Target, a bacterial VOC domain-containing protein: MLGSQNIDVSRYFYSSLMDMMGAKKVADSKTFLAWSFGDEKPVLAIGTPFDGEDASYGNGTMVALAASSVEDVDKLHKKALALGGQNEGDPGVRSGGFYCAYFRDLDGNKLNFHCKP

Starting minibinder, 87 residues: GPSPEAIAHIDPDGNPFAAIVVPDGKLKKGKWALAARVQSDKNGKLIATIFGHNDKDDVRFLVDASDVLDKNGKFDADKVIAAFDAR

In silico complex, binder last:
């Protein structure tokens, strides 16, 4: 689960990205958001409270989101940056052969989009 | 009807950031998701970036911080909307 200072800021950031990925929103409250990518796939969950424990929760942890194609990885990364996210690595093939792009959201959570090219 | 709201937090670099909750029909340019970030430039002057997104376009542009903040230094959703519509 990703941490959020204000769920409305997370809703701003993630709604377009999740729509582009074809994810279905399965929870939306003042303190919690979640999207499903299908029955056998992980759920992306975002929640409060953001109580100052972020160093102990997310040290070195990165959320990886599987995209459908190289083109989708490029589009999603560009969108994340356009929404105000921070670039953590331009799209490209990494060791292991996956095509990956890295960013941080507005709360500092580190994520990537990836696909097998 | 409902009023616009600015929902603010502090981004990872310490900069104020707000998502703007825009009621239907409040934007001249149609349906857009809006946000703003305030930063200091290298001289310590406060500047702001307005972010606008719809299903076709992503825009971002710079304004003075006074175009997104009230006189108390809080985000003013009506100012952000006005600055976006004026572009």
């Amino acid at each position: 689960m990703l941490g959020s200072q204000n769920i409305d800021v997370s809703r701003y950031f993630y709604s377009s990205l999740m729509d582009m990925m074809g994810a279905k929103k399965v929870a939306d409250s003042k303190t919690f958001l979640a999207w499903s990518f299908g029955d056998e796939k992980p759920v992306l969950a975002i929640g409060t409270p953001f109580d100052g424990e972020d160093a102990s929760y997310g040290n070195g942890t990165m959320v990886a989101l599987a995209a459908s194609s190289v083109e989708d990885v490029d589009k999603l990364h560009k969108k994340a940056l356009a929404l105000g996210g921070q670039n953590e690595g331009d799209p490209g093939v990494r060791s292991g052969g996956f095509y990956c792009a890295y960013f941080r959201d507005l709360d500092g959570n580190k994520l990537n989009f990836h696909c097998k090219p | 009807g409902p009023s616009p709201e600015a929902i603010a937090h502090i981004d990872p670099d310490g900069n104020p950031f707000a998502a703007i909750v825009v009621p239907d029909g409040k934007l001249k340019k149609g349906k857009w998701a809006l946000a703003a970030r305030v930063q200091s430039d290298k001289n310590g002057k406060l500047i702001a970036t307005i972010f606008g997104h719809n299903d076709k376009d992503d825009v971002r542009f710079l304004v003075d911080a006074s175009d997104v903040l009230d006189k108390n230094g809080k985000f003013d959703a009506d100012k952000v909307i006005a600055a976006f519509d004026a572009r």

The binder's strands lie across a site formed by the target's Gln5 to Tyr12, Lys79 to Gln86 and Arg104 to Gly108. All structures and outcomes here are computed, and none has been checked by experiment. Substitutions are always in the binder, and each mutant is compared with the parent sequence, the best design so far.

## Mutant 1

Binder Phe17 rests against target Val9, Tyr12 and Leu106, and binder Ala35 against that same tyrosine. Is F17Y with A35I good or bad for binding?

Prediction: Very bad. No reliable bound structure emerges. Either the added hydroxyl or the bulkier isoleucine may crowd this hydrophobic patch.

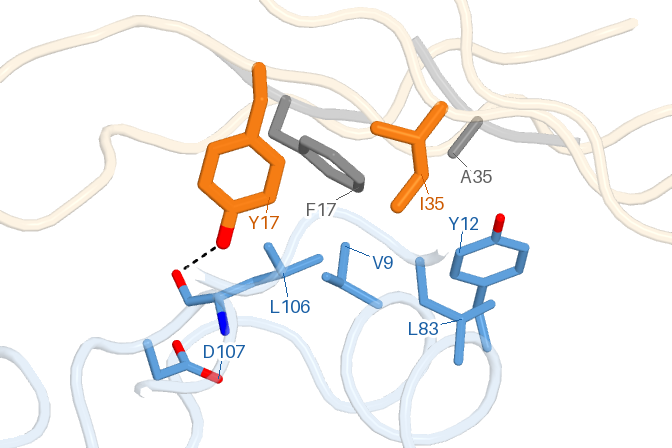
F17Y and A35I, with old side chains gray, new ones orange, and target residues including Val9, Tyr12 and Leu106 blue. Each close-up shows one of several predicted models, with close polar atoms joined by dashes; the text follows the consensus of the predictions, so the two can differ.

## Mutant 2

Binder Asp11 grazes target Leu106, binder Phe17 covers the hydrophobic patch, and binder Arg60 hydrogen-bonds to target Leu81's backbone. Do D11G, F17D and R60L together compromise binding?

Prediction: Yes, severely. Burying aspartate among nonpolar groups is a plausible cost, and leucine cannot replace arginine's hydrogen bond.

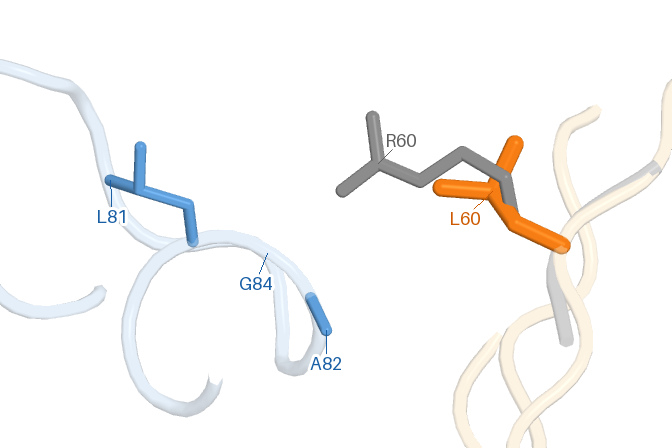
R60L, overlaid on the parent's pose, near target Leu81, Ala82 and Gly84.

## Mutant 3

Binder Ala33 touches target Tyr12. Does A33H improve or worsen binding?

Prediction: It worsens it greatly. The complex becomes uncertain, probably because a ring does not fit where a methyl group sat.

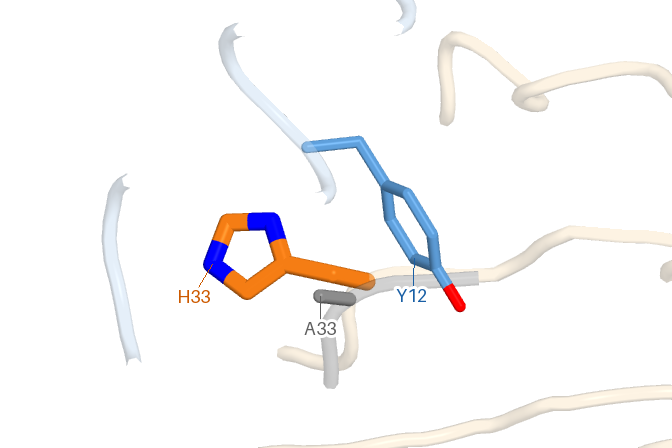
A33H beside target Tyr12.

## Mutant 4

Binder Pro2 has no lasting target contact, binder Ile10 makes a backbone hydrogen bond to target Gln5, and binder Asp11 skims target Leu106. Is the P2S, I10S, D11N mutant better, worse or tied?

Prediction: Much worse. Serine can make the same backbone bond, so the contacts offer no clear explanation. Losing isoleucine may destabilize the strand.

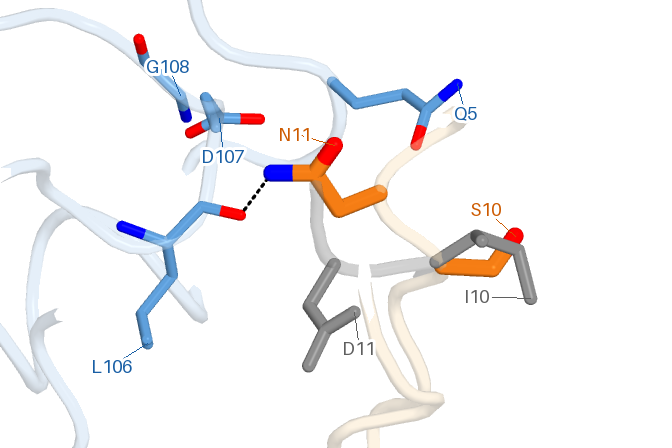
I10S and D11N near target Gln5, Leu106 and Asp107.

## Mutant 5

Binder Ile7 lies against target Asn6 and Asp8, while binder Asp11 and Phe17 border target Leu106. Would I7R, D11R and F17Y make the binder better?

Prediction: Probably not; it looks far worse. Tyrosine at position 17 is again a suspect, but the two arginines could also be responsible.

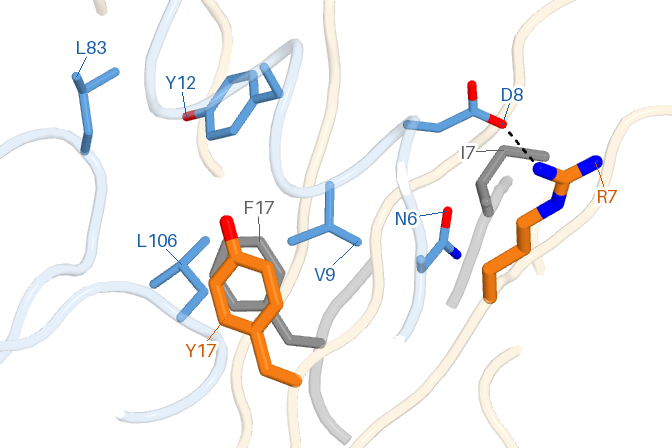
F17Y and I7R near target Asn6, Asp8, Tyr12 and Leu106.

## Mutant 6

Binder Arg37 and Arg60 hydrogen-bond to the target backbone at Gly84 and Leu81, respectively. Is binding lost with R37E and R60Q?

Prediction: Yes, it declines sharply. Backbone carbonyls need hydrogen-bond donors; glutamate offers none, and glutamine may not reach.

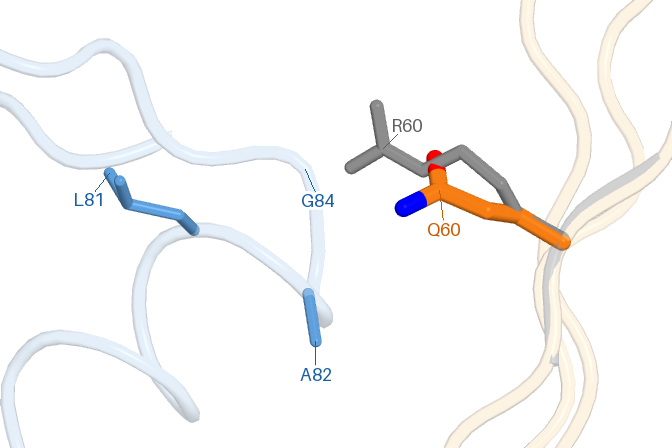
R60Q, overlaid on the parent's pose, near target Leu81, Ala82 and Gly84.

## Mutant 7

Binder His9 nestles among target Gln5, Val9 and Leu106, hydrogen-bonding to that leucine's backbone and to target Asp107. Good or bad for binding: H9D?

Prediction: Very bad. The binder finds no convincing placement, likely because aspartate removes a donor and repels target Asp107.

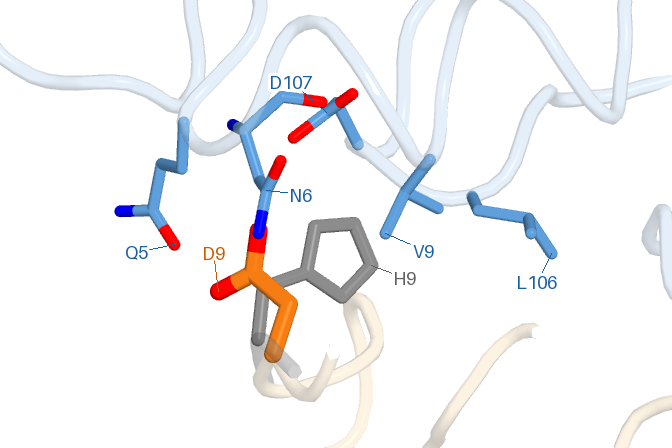
H9D among target Gln5, Val9, Leu106 and Asp107.

## Mutant 8

Binder Ala19 meets target Val9 and Tyr12. Does A19V compromise binding?

Prediction: No, it is a large improvement. Valine touches the same two residues and probably fills the space between them more fully. Binder Phe17, Ala33 and Phe51 lose contact with target Val9, Tyr12 and Leu83, respectively, suggesting that fit matters more than a tally of neighbors. A19V joins the parent sequence.

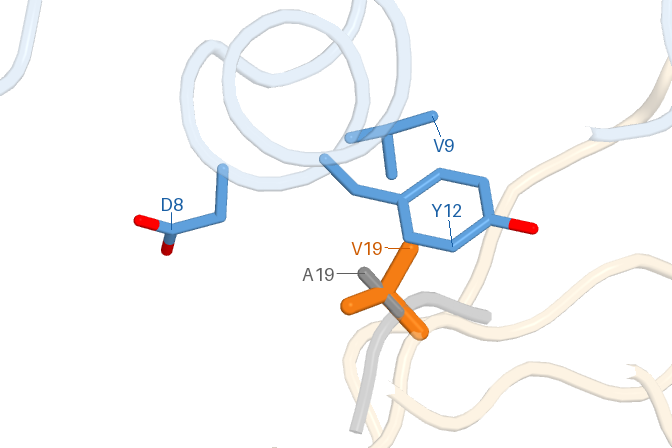
A19V beside target Asp8, Val9 and Tyr12.

## Mutant 9

Binder Asp13 brushes target Gln86, and binder Val21 has no consistent target partner. Do D13N and V21K improve or worsen binding?

Prediction: They improve it. Binder Asn13 hydrogen-bonds to target Gln86, and binder Lys21 forms a salt bridge with target Asp8. Either new polar pairing could explain the gain, and both substitutions are carried forward.

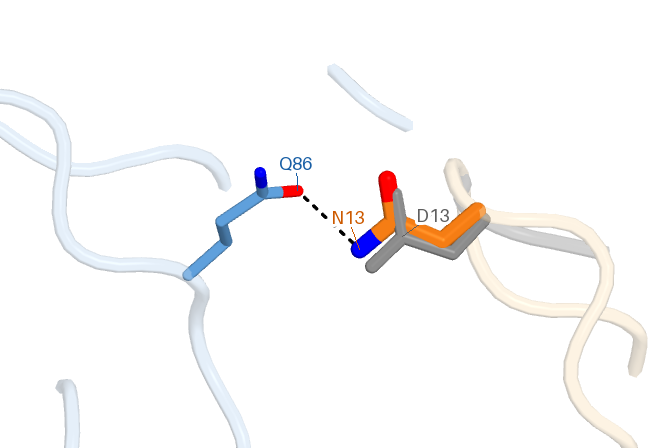
D13N beside target Gln86.

## Mutant 10

Binder Ile7 now touches target Asp8, binder His9 contacts target Gln5, Val9 and Leu106, and binder Ser40 has no regular target contact. Better, worse or tied: I7V with H9N and S40K?

Prediction: Better. Binder Asn9 keeps the hydrogen bond to target Leu106's backbone and adds others to target Asn6 and Asp107. Binder Val7 reaches target Asn6, binder Ala8 regains its backbone bond there, and binder Lys40 stays unengaged. The amide may suit this polar pocket, though its effect is not isolated. All three enter the parent sequence.

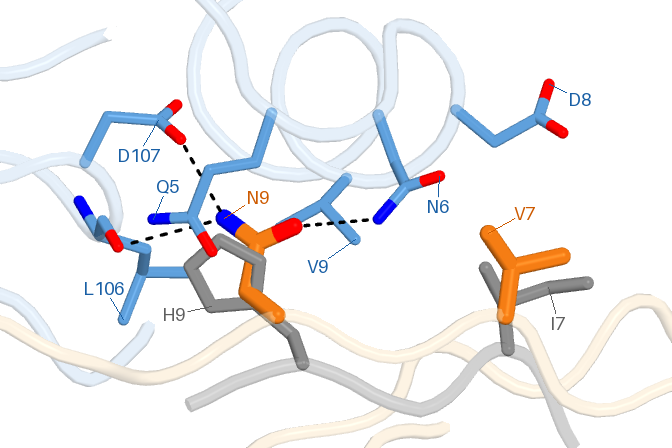
H9N and I7V near target Asn6, Asp8, Leu106 and Asp107.

## Mutant 11

Binder Asn9 links target Asn6, Leu106 and Asp107, while binder Asp58 forms a salt bridge with target Lys79. Would N9A and D58E make the binder better?

Prediction: Probably not; it looks much worse. Glutamate preserves the salt bridge, but alanine loses the hydrogen bonds, and binder Ala8 releases target Asn6. The broken network is the likelier cause.

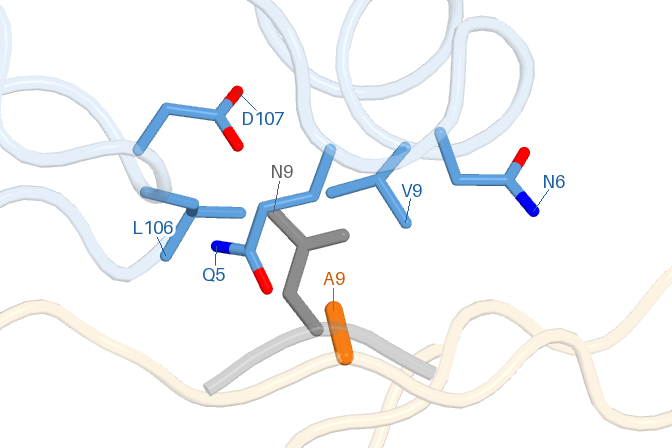
N9A near target Asn6, Leu106 and Asp107.

## Mutant 12

Binder Asp11 grazes target Leu106, binder Val19 meets target Val9 and Tyr12, and binder Asp58 pairs with target Lys79. Is binding lost with D11L, V19A and D58N?

Prediction: Yes, it falls steeply. Leucine settles against target Leu106, but alanine no longer reaches target Val9, and the salt bridge becomes a hydrogen bond. Binder Asn9 also loses its bonds to target Asn6 and Asp107. Undoing the favorable A19V probably contributes.

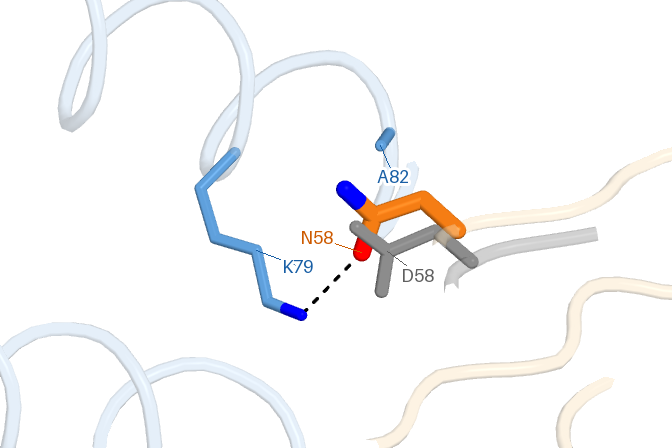
D58N beside target Lys79 and Ala82.

## Mutant 13

Binder Arg37 bonds to target Gly84's backbone, while binder His53 hydrogen-bonds to target Tyr12 and leans on target Leu83. Is R37S with H53S good or bad for binding?

Prediction: Very bad. No dependable complex forms, perhaps because serines are too short to make these contacts.

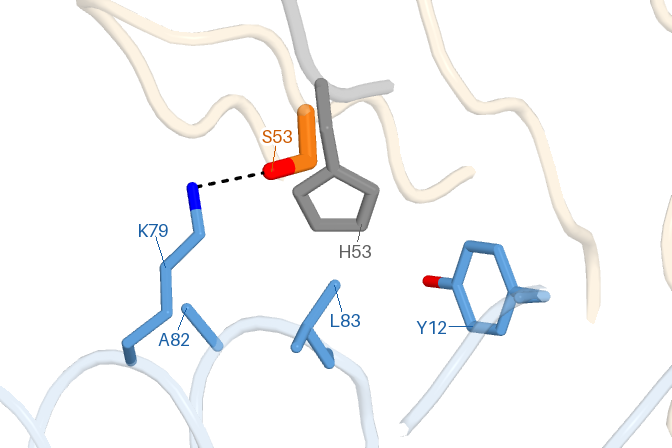
H53S near target Tyr12, Ala82 and Leu83.

## Mutant 14

Binder Asn13 now only brushes target Gln86, and binder Arg37 holds target Gly84. Do N13Y and R37N compromise binding?

Prediction: Yes, heavily. Losing arginine's reach would fit the other mutants at position 37, although none changes it alone and the bulky tyrosine may also interfere.

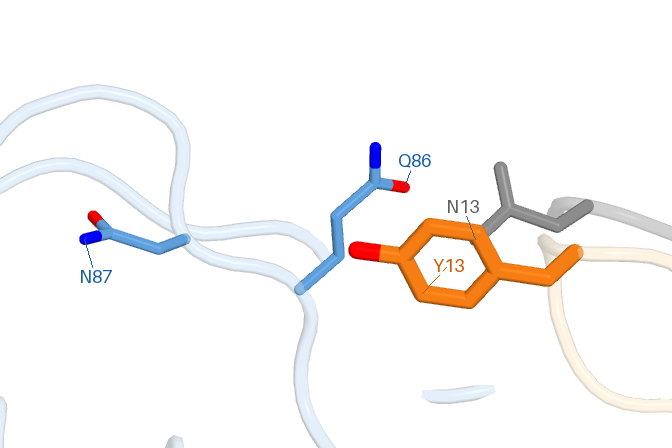
N13Y near target Gln86 and Asn87.

## Mutant 15

Binder Ala8 bonds through its backbone to target Asn6, and binder Phe17 spans target Tyr12 and Leu106. Do A8Q and F17W improve or worsen binding?

Prediction: They worsen it greatly. The binder's placement becomes unclear. Glutamine could keep the backbone bond, so an oversized tryptophan is the more obvious suspect.

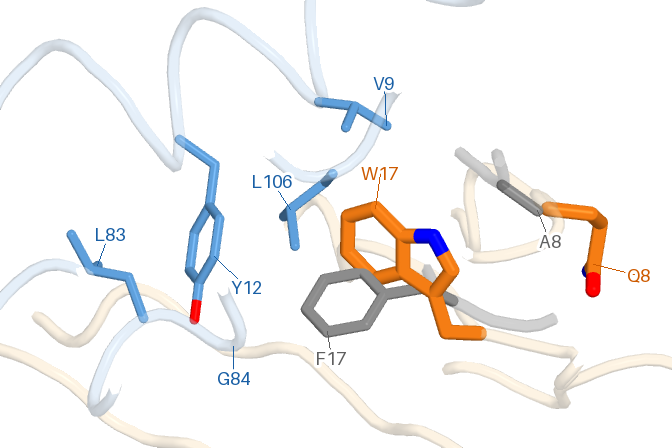
F17W and A8Q with target Val9, Tyr12 and Leu106.

## Mutant 16

Binder Lys21 pairs with target Asp8, and binder Ala35 touches target Tyr12. Is K21E with A35G better, worse or tied?

Prediction: Far worse. Glutamate probably repels target Asp8, while glycine removes a methyl contact and may loosen the strand.

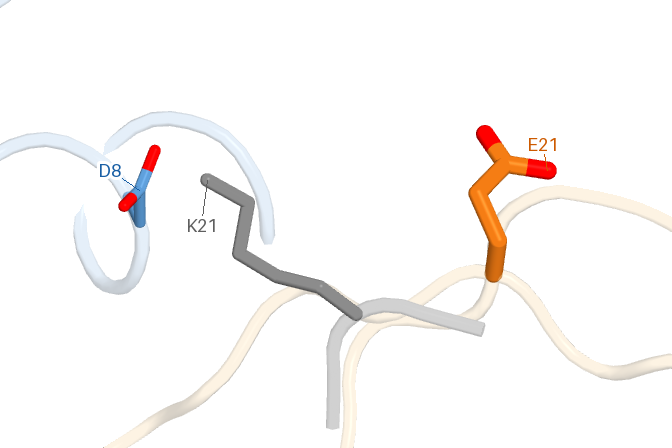
K21E, overlaid on the parent's pose, beside target Asp8.

## The resulting design

The best design is mutant 10, which carries I7V, H9N, D13N, A19V, V21K and S40K. Its interface is confidently modelled, and it is predicted to bind far better than the start.

Final sequence: GPSPEAVANIDPNGNPFAVIKVPDGKLKKGKWALAARVQKDKNGKLIATIFGHNDKDDVRFLVDASDVLDKNGKFDADKVIAAFDAR

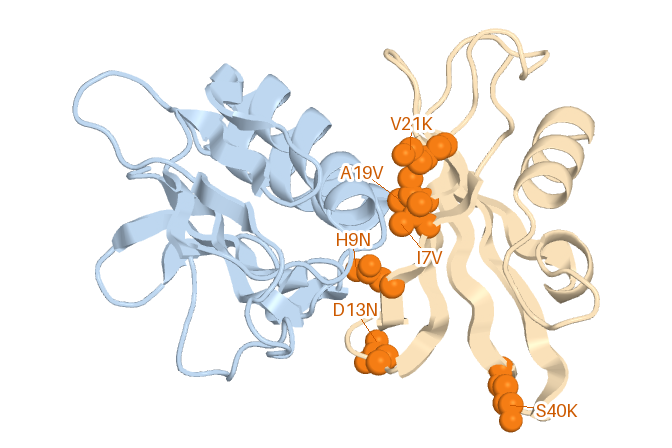
The final complex, with the target pale blue, the binder pale orange and side chains that differ from the start as orange spheres.

The predictions favor a closely fitted hydrophobic center over target Val9, Tyr12 and Leu106. In the binder, that means valine at position 19, the only gain shown by a single substitution, with Phe17 and small alanines at 33 and 35.

Around this center, they favor matched polar partners: binder Asn9 for target Asn6, Leu106 and Asp107, binder Lys21 for target Asp8, and an acid at binder position 58 for target Lys79. Binder His53 hydrogen-bonds to target Tyr12, and the long donors of binder Arg37 and Arg60 reach the target backbone. Most of these preferences are inferred from combined substitutions.

The clearest things to avoid in the binder are aspartate at 9 and histidine at 33. Less directly, the predictions argue against replacing Phe17, reversing the charge at 21, or shortening the side chains at 37, 53 and 60.